# Mutations in a minibinder modelled against a flavin reductase like domain

The binder covered a patch of strands and adjoining loops on its target, a flavin reductase like domain-containing protein from unclassified Alphaproteobacteria. The patch combined hydrophobic side chains with histidines and charged residues, and the binder, a helical protein of 68 residues, met it mainly through its third helix.

Target sequence: MNITEEHFRKTLGLFPTGVTVVTARQEKGKDIGITISSFTSLSLNPPQILFCLSKHSKTMPAFKTLQYFAVNILNENQSHLSDGFAKHVPLEWETVKTHRHLRTGCLLISDALGYVICEKGAMYDGGDHFIILGKVIDLVATDHNLPLVRQRGQYLTTQPIFIDLEEVKVCQKI

Starting binder sequence: SREELIERFKETIEYLAENSDDKELLQNAIDGLEEIEEHFANGGKDPGYTFLLVWYIKSFIEWVDERK

This is the structural model for those sequences.
């Protein structure tokens, strides 16, 4: 049986992901950014992550030669950045508040939920994508916002799973 | 406090100016100092941006201190 593109996308879209923008600075100044949902941790010792990038991405030539990149984990209020960096269209950078990571020059998107700064590692052939490793050299998490999530082609966020304690006390002595 | 952090950052920049041959790193740090001073002179608005500025300055100071 052939796996159709439609069935593949529908089935895999059930698995919710965070949303990231991976940023870096090309030599002589043009910043790049690309929306990535395939980000995952790889190793604690040494500290490593990975993500997958299409071989047809306009950012691929930069990733073959760059030394550093930053993973900007988006919060629930940043879906416009996800759409902007996913289309790889002219971005209005003056409307995006950013800062430079001092050691690496990587562009950091203000208000992100967290940041993972990497030295680029190996690239592995994955078919129509490369798997790109990053050795983590700096990172920080915030507690101020909820994450941006993608599932079933929709942007979502999260909430804790709660049991209402007022309802639970009615069921005492079981 | 932010004032103490900025003074520590200035000291770190002075250390780099006296002890490092990495001119690009030094210039990045000088530009970073100008940016954070301007941000707070304009009232320090945007808590997420303030958090980011404080984090990377602390991280940079610690990284330099570890290399002394």

In the starting model, binder Phe51, Leu52 and Trp55 lay over a largely hydrophobic area that included target Leu108, Tyr115, Ile117 and Val140. Binder Tyr49, Leu53, Tyr56, Phe60 and Trp63 followed the target segment from His99 to Arg103, and binder Ser59 hydrogen-bonded to target Asp138.

All structures were computed, and each change in binding reflects how a predictive model rated that variant's interface, with nothing measured. Each mutant was made from, and compared with, the working design, meaning the best binder up to that point. All mutations were in the binder.

## 1. Phenylalanine 60 to leucine

Changing phenylalanine 60 to leucine left predicted affinity about the same, and the working design was kept. In helix 3, Phe60 had rested against target Leu102 and Arg103, whereas the smaller leucine reached only Leu102. Elsewhere, binder Glu24 formed a salt bridge with target Arg25, and binder Trp55 met target His101. The ring's contact with Arg103 appeared dispensable, unless these gains offset its loss.

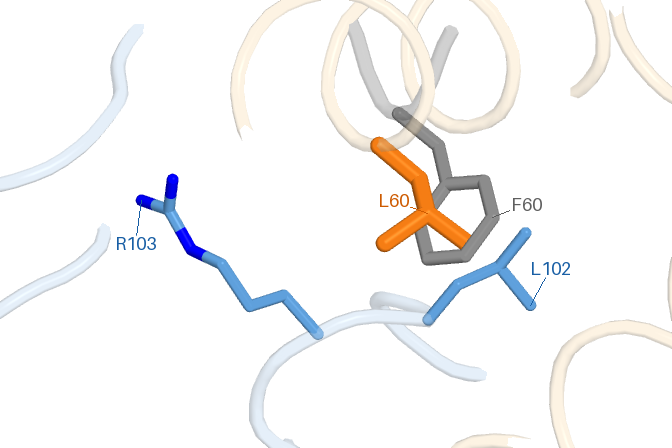
Phenylalanine 60 to leucine beside target Leu102 and Arg103, with the old side chain in gray, the new one in orange and target residues in blue. These views use one predicted model apiece and draw its polar contacts as dashes; a bond that most other predictions lack is treated as absent in the text.

## 2. Leucine 52 to arginine

Mutation of leucine 52 to arginine was disfavored by the calculation. Leu52, in helix 3, had been seated against target His99, Leu108 and Tyr115. The mutant could not be placed reliably on the target, so its contacts were unknown, but a long, charged side chain plausibly fitted poorly into this mostly hydrophobic spot.

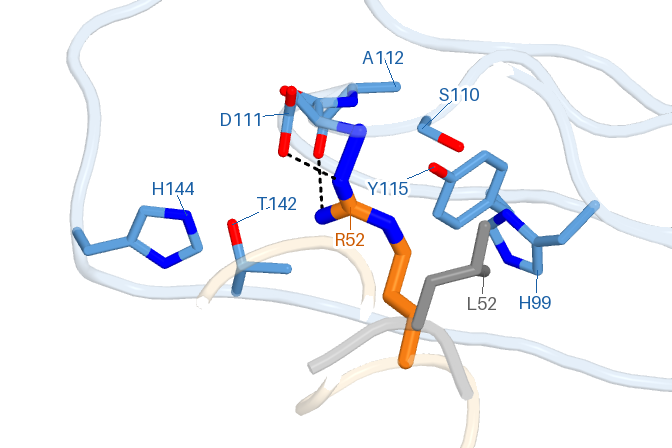
Leucine 52 to arginine, with target residues including His99, Asp111 and Tyr115.

## 3. Phenylalanine 51 to glutamate and tryptophan 55 to phenylalanine

When phenylalanine 51 to glutamate was combined with tryptophan 55 to phenylalanine, predicted affinity fell. Phe51 had covered target Val140 and Thr142, while Trp55 had spanned target Leu108, Tyr115, Ile117 and Asp138 through Val140. No dependable binding geometry emerged. Either the added charge or the smaller ring could have been responsible.

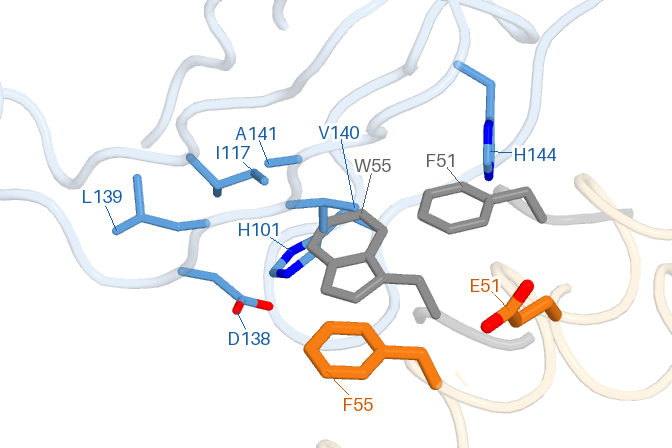
Phenylalanine 51 to glutamate and tryptophan 55 to phenylalanine, near target His101, Ile117, Asp138 and Val140.

## 4. Glutamate 35 to leucine

The calculation disfavored glutamate 35 to leucine. Glu35, in helix 2, had only grazed target Thr98 and His99, and the mutant's position on the target was uncertain. Such light contact did not explain the loss, although a hydrophobic side chain may have been ill suited to these polar neighbors.

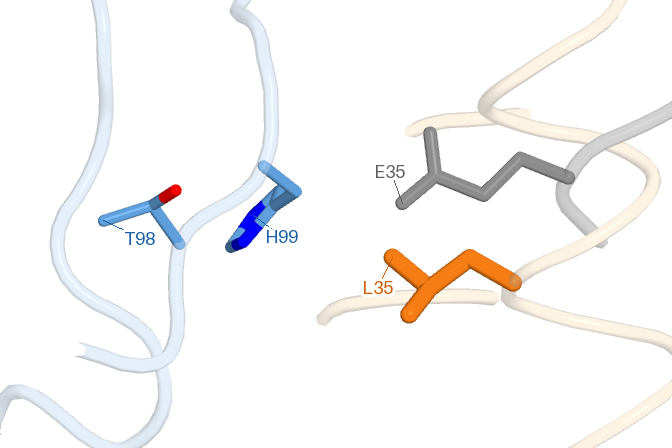
Glutamate 35 to leucine beside target Thr98 and His99.

## 5. Leucine 52 to asparagine

Predicted affinity fell with leucine 52 to asparagine. The model gave no trustworthy arrangement to compare with the packing of Leu52 on target His99, Leu108 and Tyr115. Asparagine is close to leucine in size, so this result, together with that for arginine, suggested that polarity was unwelcome here.

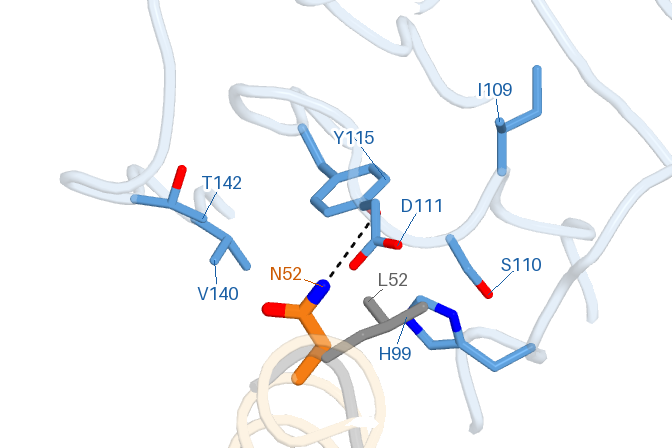
Leucine 52 to asparagine, with target residues including His99, Tyr115 and Val140.

## 6. Tryptophan 55 to alanine and serine 59 to arginine

Together, tryptophan 55 to alanine and serine 59 to arginine made no appreciable difference to predicted affinity, and neither was adopted. The pair removed the broad ring that lay on the target's strands and replaced the serine that hydrogen-bonded to target Asp138. Attraction between arginine and Asp138 might have compensated for the missing ring, but the modelled complex was too uncertain to show this.

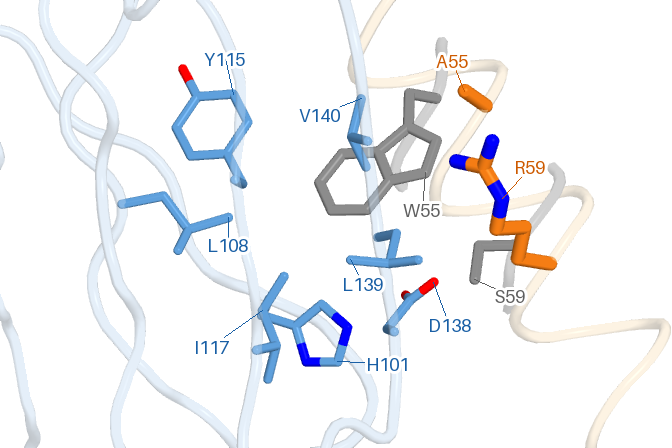
Tryptophan 55 to alanine and serine 59 to arginine, near target Leu108, Tyr115, Ile117 and Asp138.

## 7. Serine 59 to asparagine

Serine 59 to asparagine was disfavored by the calculation. The hydroxyl of Ser59, in helix 3, had formed a hydrogen bond with target Asp138. Asparagine can also donate hydrogen bonds, but with a different reach and geometry that may have matched the carboxylate less well. The mutant was not positioned firmly enough to confirm that idea.

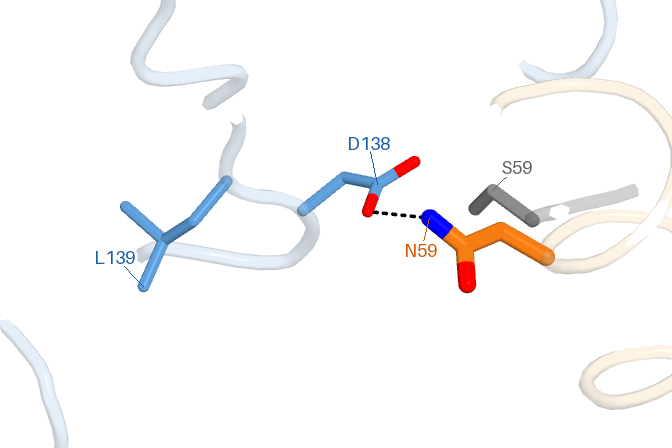
Serine 59 to asparagine beside target Asp138 and Leu139.

## 8. Glutamate 35 to tyrosine

With glutamate 35 to tyrosine, predicted affinity dropped. A bulky ring replaced a flexible acid at the fringe of target Thr98 and His99, and no reliable complex was obtained. As with leucine, a less polar side chain seemed a poor match for this edge of the site.

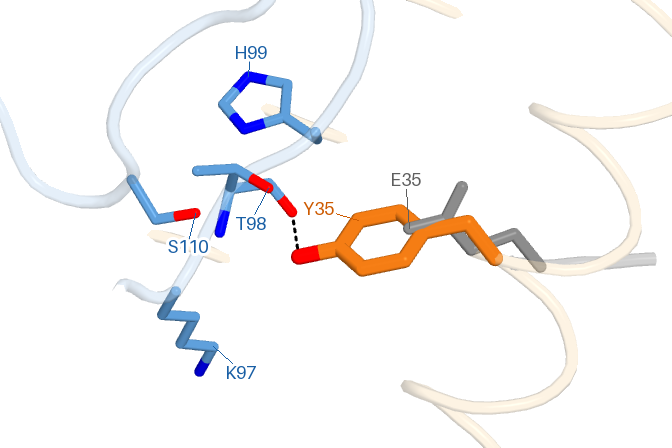
Glutamate 35 to tyrosine, near target Lys97, Thr98, His99 and Ser110.

## 9. Glutamate 35 to glutamine and glycine 48 to leucine

The mutant carrying glutamate 35 to glutamine and glycine 48 to leucine was neither favored nor disfavored, and the working design stood. Glu35 had lightly touched target Thr98 and His99, and Gly48, in helix 3, had just reached target Asp111. The new contacts could not be established. Glutamine preserves the shape and polarity of glutamate, which may have made it tolerable, but the two mutations could also have offset each other.

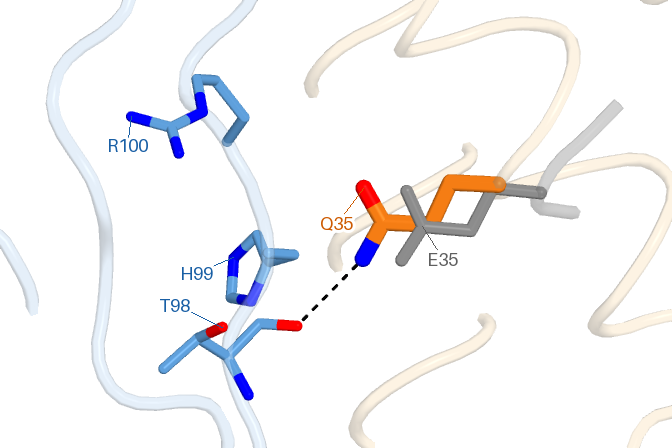
Glutamate 35 to glutamine beside target Thr98, His99 and Arg100.

## 10. Glutamate 35 to methionine

Replacing glutamate 35 with methionine lowered predicted affinity. The mutant lacked a well-defined placement, so any change in the marginal contact with target Thr98 and His99 was unresolved. Methionine is flexible and unbranched like glutamate, which hinted that the loss of the polar tip mattered more than shape.

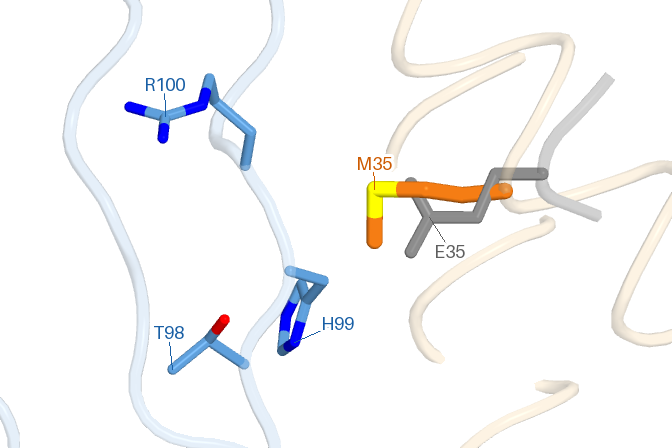
Glutamate 35 to methionine beside target Thr98, His99 and Arg100.

## 11. Leucine 52 to valine

Predicted affinity rose with leucine 52 to valine, and this mutant became the working design. Where leucine had contacted target His99, Leu108 and Tyr115, valine retained only Tyr115. Binder Glu24 gained a salt bridge to target Arg25, and binder Trp55 reached target His101, but both changes had also appeared in mutant 1 without benefit. One possible reading was that a shorter side chain let the helix settle more comfortably while keeping the hydrophobic character that arginine and asparagine lacked.

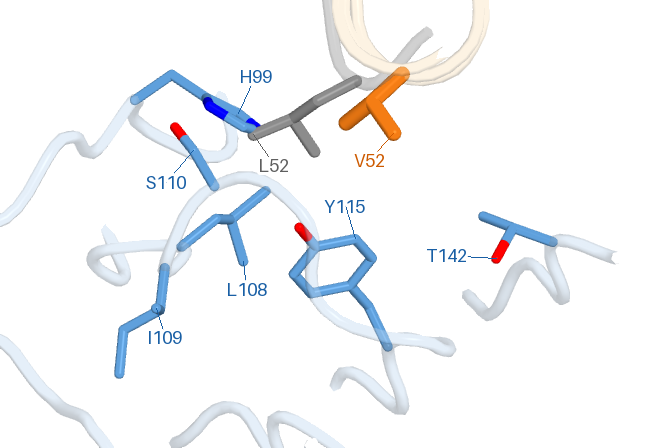
Leucine 52 to valine, with target residues including His99, Leu108 and Tyr115.

## 12. Glycine 48 to leucine

Introduced alone into the Val52 design, glycine 48 to leucine was disfavored by the calculation. Gly48 had made only glancing contact with target His144, whereas leucine pressed against target Asp111 and Thr142. Binder Tyr56 gained contact with target His101, Leu108 and Val140, while binder Trp55 lost target His101, Leu108 and Tyr115. The added bulk may have shifted helix 3, trading useful tryptophan packing for a less suitable arrangement.

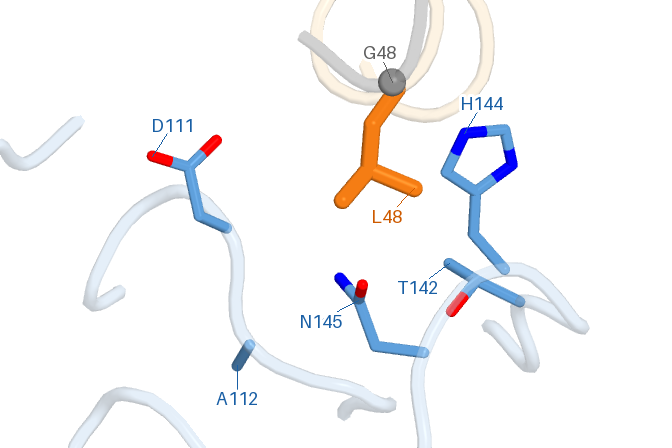
Glycine 48 to leucine, with target residues including Asp111, Thr142 and His144.

## 13. Tyrosine 56 to arginine

Tyrosine 56 to arginine was strongly favored by the calculation and was carried forward alongside Val52. The tyrosine, in the middle of helix 3, had leaned on target His99 and Leu102. Arginine kept the contact with His99, exchanged Leu102 for Leu108 and hydrogen-bonded to the backbone of target Arg100. The large gain suggested that this segment offered polar groups that the aromatic side chain had left unused.

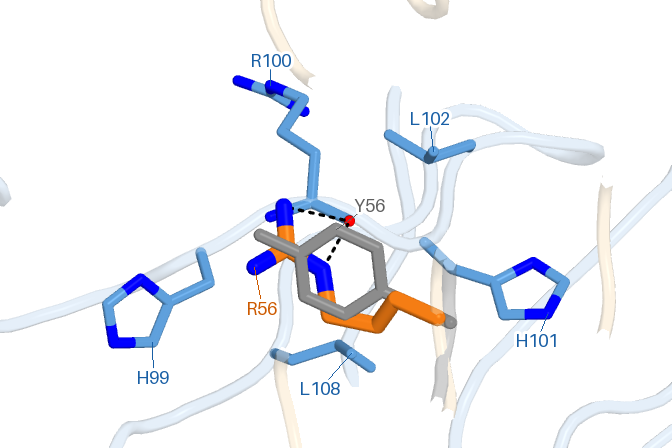
Tyrosine 56 to arginine, among target His99, Arg100, His101, Leu102 and Leu108.

## 14. Isoleucine 57 to valine

Predicted affinity was essentially unchanged by isoleucine 57 to valine, so Ile57 was retained. Both side chains merely brushed target Leu102 from helix 3. Target His99 gained a hydrogen bond to binder Arg56 and lost one that it made with binder Glu35 in the working design. Trimming a methyl group at so peripheral a position evidently mattered little.

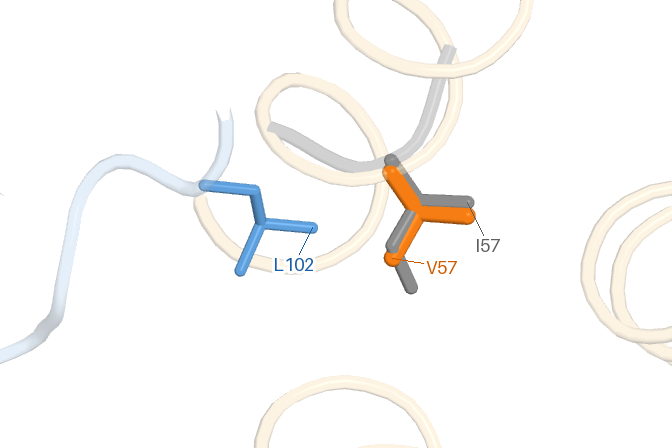
Isoleucine 57 to valine beside target Leu102.

## 15. Tryptophan 63 to aspartate

Tryptophan 63 to aspartate caused a steep fall in predicted affinity. Trp63, toward the end of helix 3, had lain against target Arg103. Aspartate still touched that arginine and even formed a salt bridge with it. An indole ring can offer arginine a broad face for packing and cation–π attraction, and an ion pair probably exposed to water may have been a poor substitute. Aspartate is also less favorable within a helix.

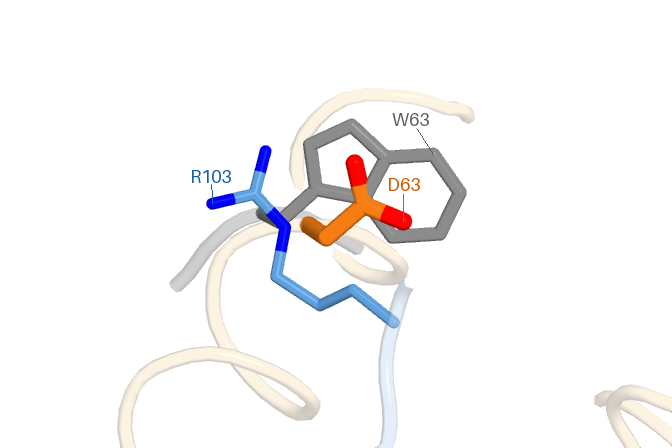
Tryptophan 63 to aspartate beside target Arg103.

## 16. Phenylalanine 51 to glutamine and arginine 56 to aspartate

The calculation favored phenylalanine 51 to glutamine combined with arginine 56 to aspartate, and both entered the working design. Gln51 kept the contact with target Thr142 but gave up Val140. Arg56 had packed against target His99 and Leu108 and bonded to the Arg100 backbone. Asp56 instead nestled against target His99, His101 and Leu102, hydrogen-bonding to both histidines and to the Leu102 backbone.

Around them, binder Glu35 packed against target His99, binder Tyr49 moved from His99 to target Lys97 and Ser110, and binder Trp55 lost target Leu108 and Tyr115. The aspartate network was a plausible source of the gain, but neither mutation was tested alone. That both arginine and aspartate appeared in improved designs suggested that hydrogen bonding mattered more at position 56 than the sign of the charge.

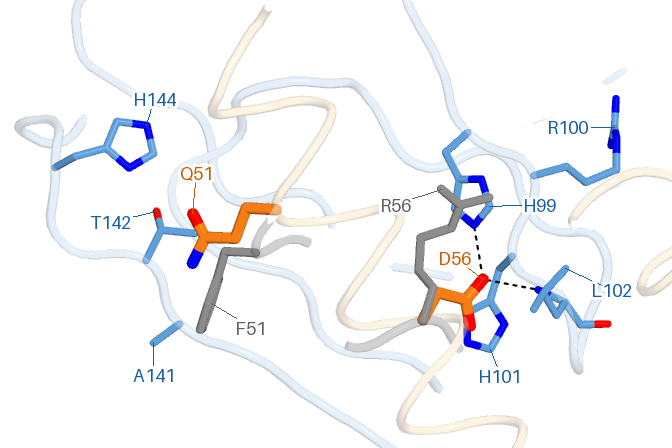
Phenylalanine 51 to glutamine and arginine 56 to aspartate, with target residues including His99, His101, Leu102 and Thr142.

## 17. Alanine 29 to glycine and valine 52 to aspartate

Alanine 29 to glycine, paired with valine 52 to aspartate, was strongly disfavored. Position 29, in helix 2, barely reached target Leu102 before or after. Val52 had by then been resting on target Leu108 and Tyr115, and aspartate kept only Tyr115. Binder Glu35 lost its hydrogen bond to target His99, binder Gln51 left target Thr142, and binder Trp55 left target His101. Binder Tyr49 returned to His99, and binder Asp56 came close to the like-charged target Asp138.

A carboxylate on hydrophobic surface was a likely liability, in keeping with the other polar replacements at position 52. Glycine could also have destabilized helix 2, and the two effects were not separated.

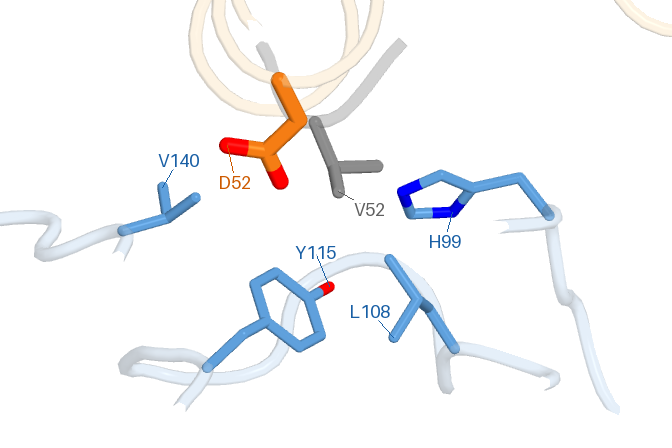
Valine 52 to aspartate, near target His99, Leu108, Tyr115 and Val140.

## 18. Serine 59 to arginine

On its own, serine 59 to arginine left predicted affinity about level, and Ser59 remained. The serine's hydrogen bond to target Asp138 gave way to packing and a salt bridge with the same residue. Binder Gln51 gained a hydrogen bond to the backbone of target Ala141, but binder Asp56 lost its bond to target His101 and binder Tyr49 left target Ser110. The gains and losses appeared to cancel.

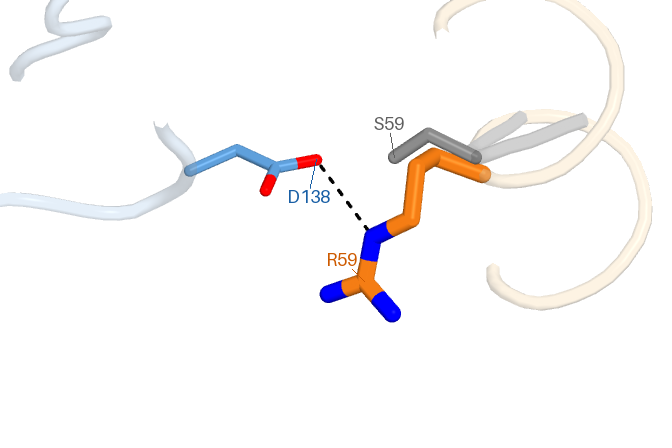
Serine 59 to arginine beside target Asp138.

## The final design

The best design overall was mutant 16, which differed from the start by phenylalanine 51 to glutamine, leucine 52 to valine and tyrosine 56 to aspartate. Its predicted affinity was far higher than that of the starting binder, and its interface was modelled with confidence.

Final binder sequence: SREELIERFKETIEYLAENSDDKELLQNAIDGLEEIEEHFANGGKDPGYTQVLVWDIKSFIEWVDERK

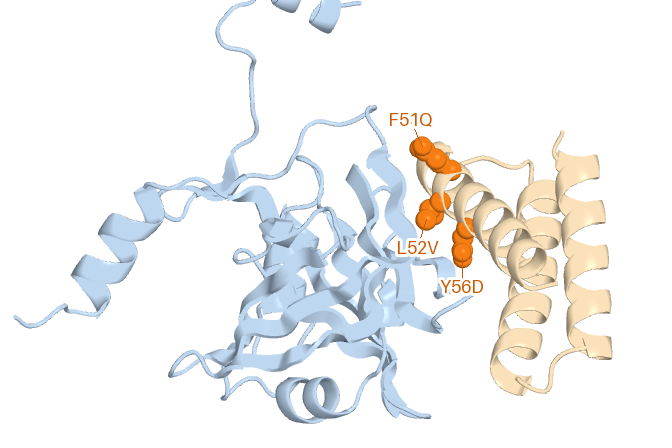
The final complex, with the target in pale blue, the binder in pale orange and the side chains that differ from the start as orange spheres.

## What the predictions favored at this surface

Helix 3 carried most of the interface. The predictions favored a small hydrophobic residue at binder position 52, against target Leu108 and Tyr115, and a hydrogen-bonding side chain at position 56, facing target His99 through Leu102. Arginine served there, as did aspartate when accompanied by Gln51. At position 63 they much preferred tryptophan to aspartate against target Arg103. Binder Trp55 covered target His101, Ile117 and Asp138 through Val140, although its importance was never tested alone. Position 59 accepted serine or arginine opposite target Asp138, and positions 57 and 60 tolerated smaller hydrophobic residues. From helix 2, Glu35 supplied a polar partner for target His99.

The predictions argued against polar or charged residues at position 52, leucine, tyrosine or methionine at position 35, asparagine at position 59, and leucine alone at position 48. They also gave no reason to add a salt bridge for its own sake, since neither of those introduced at positions 59 and 63 raised predicted affinity.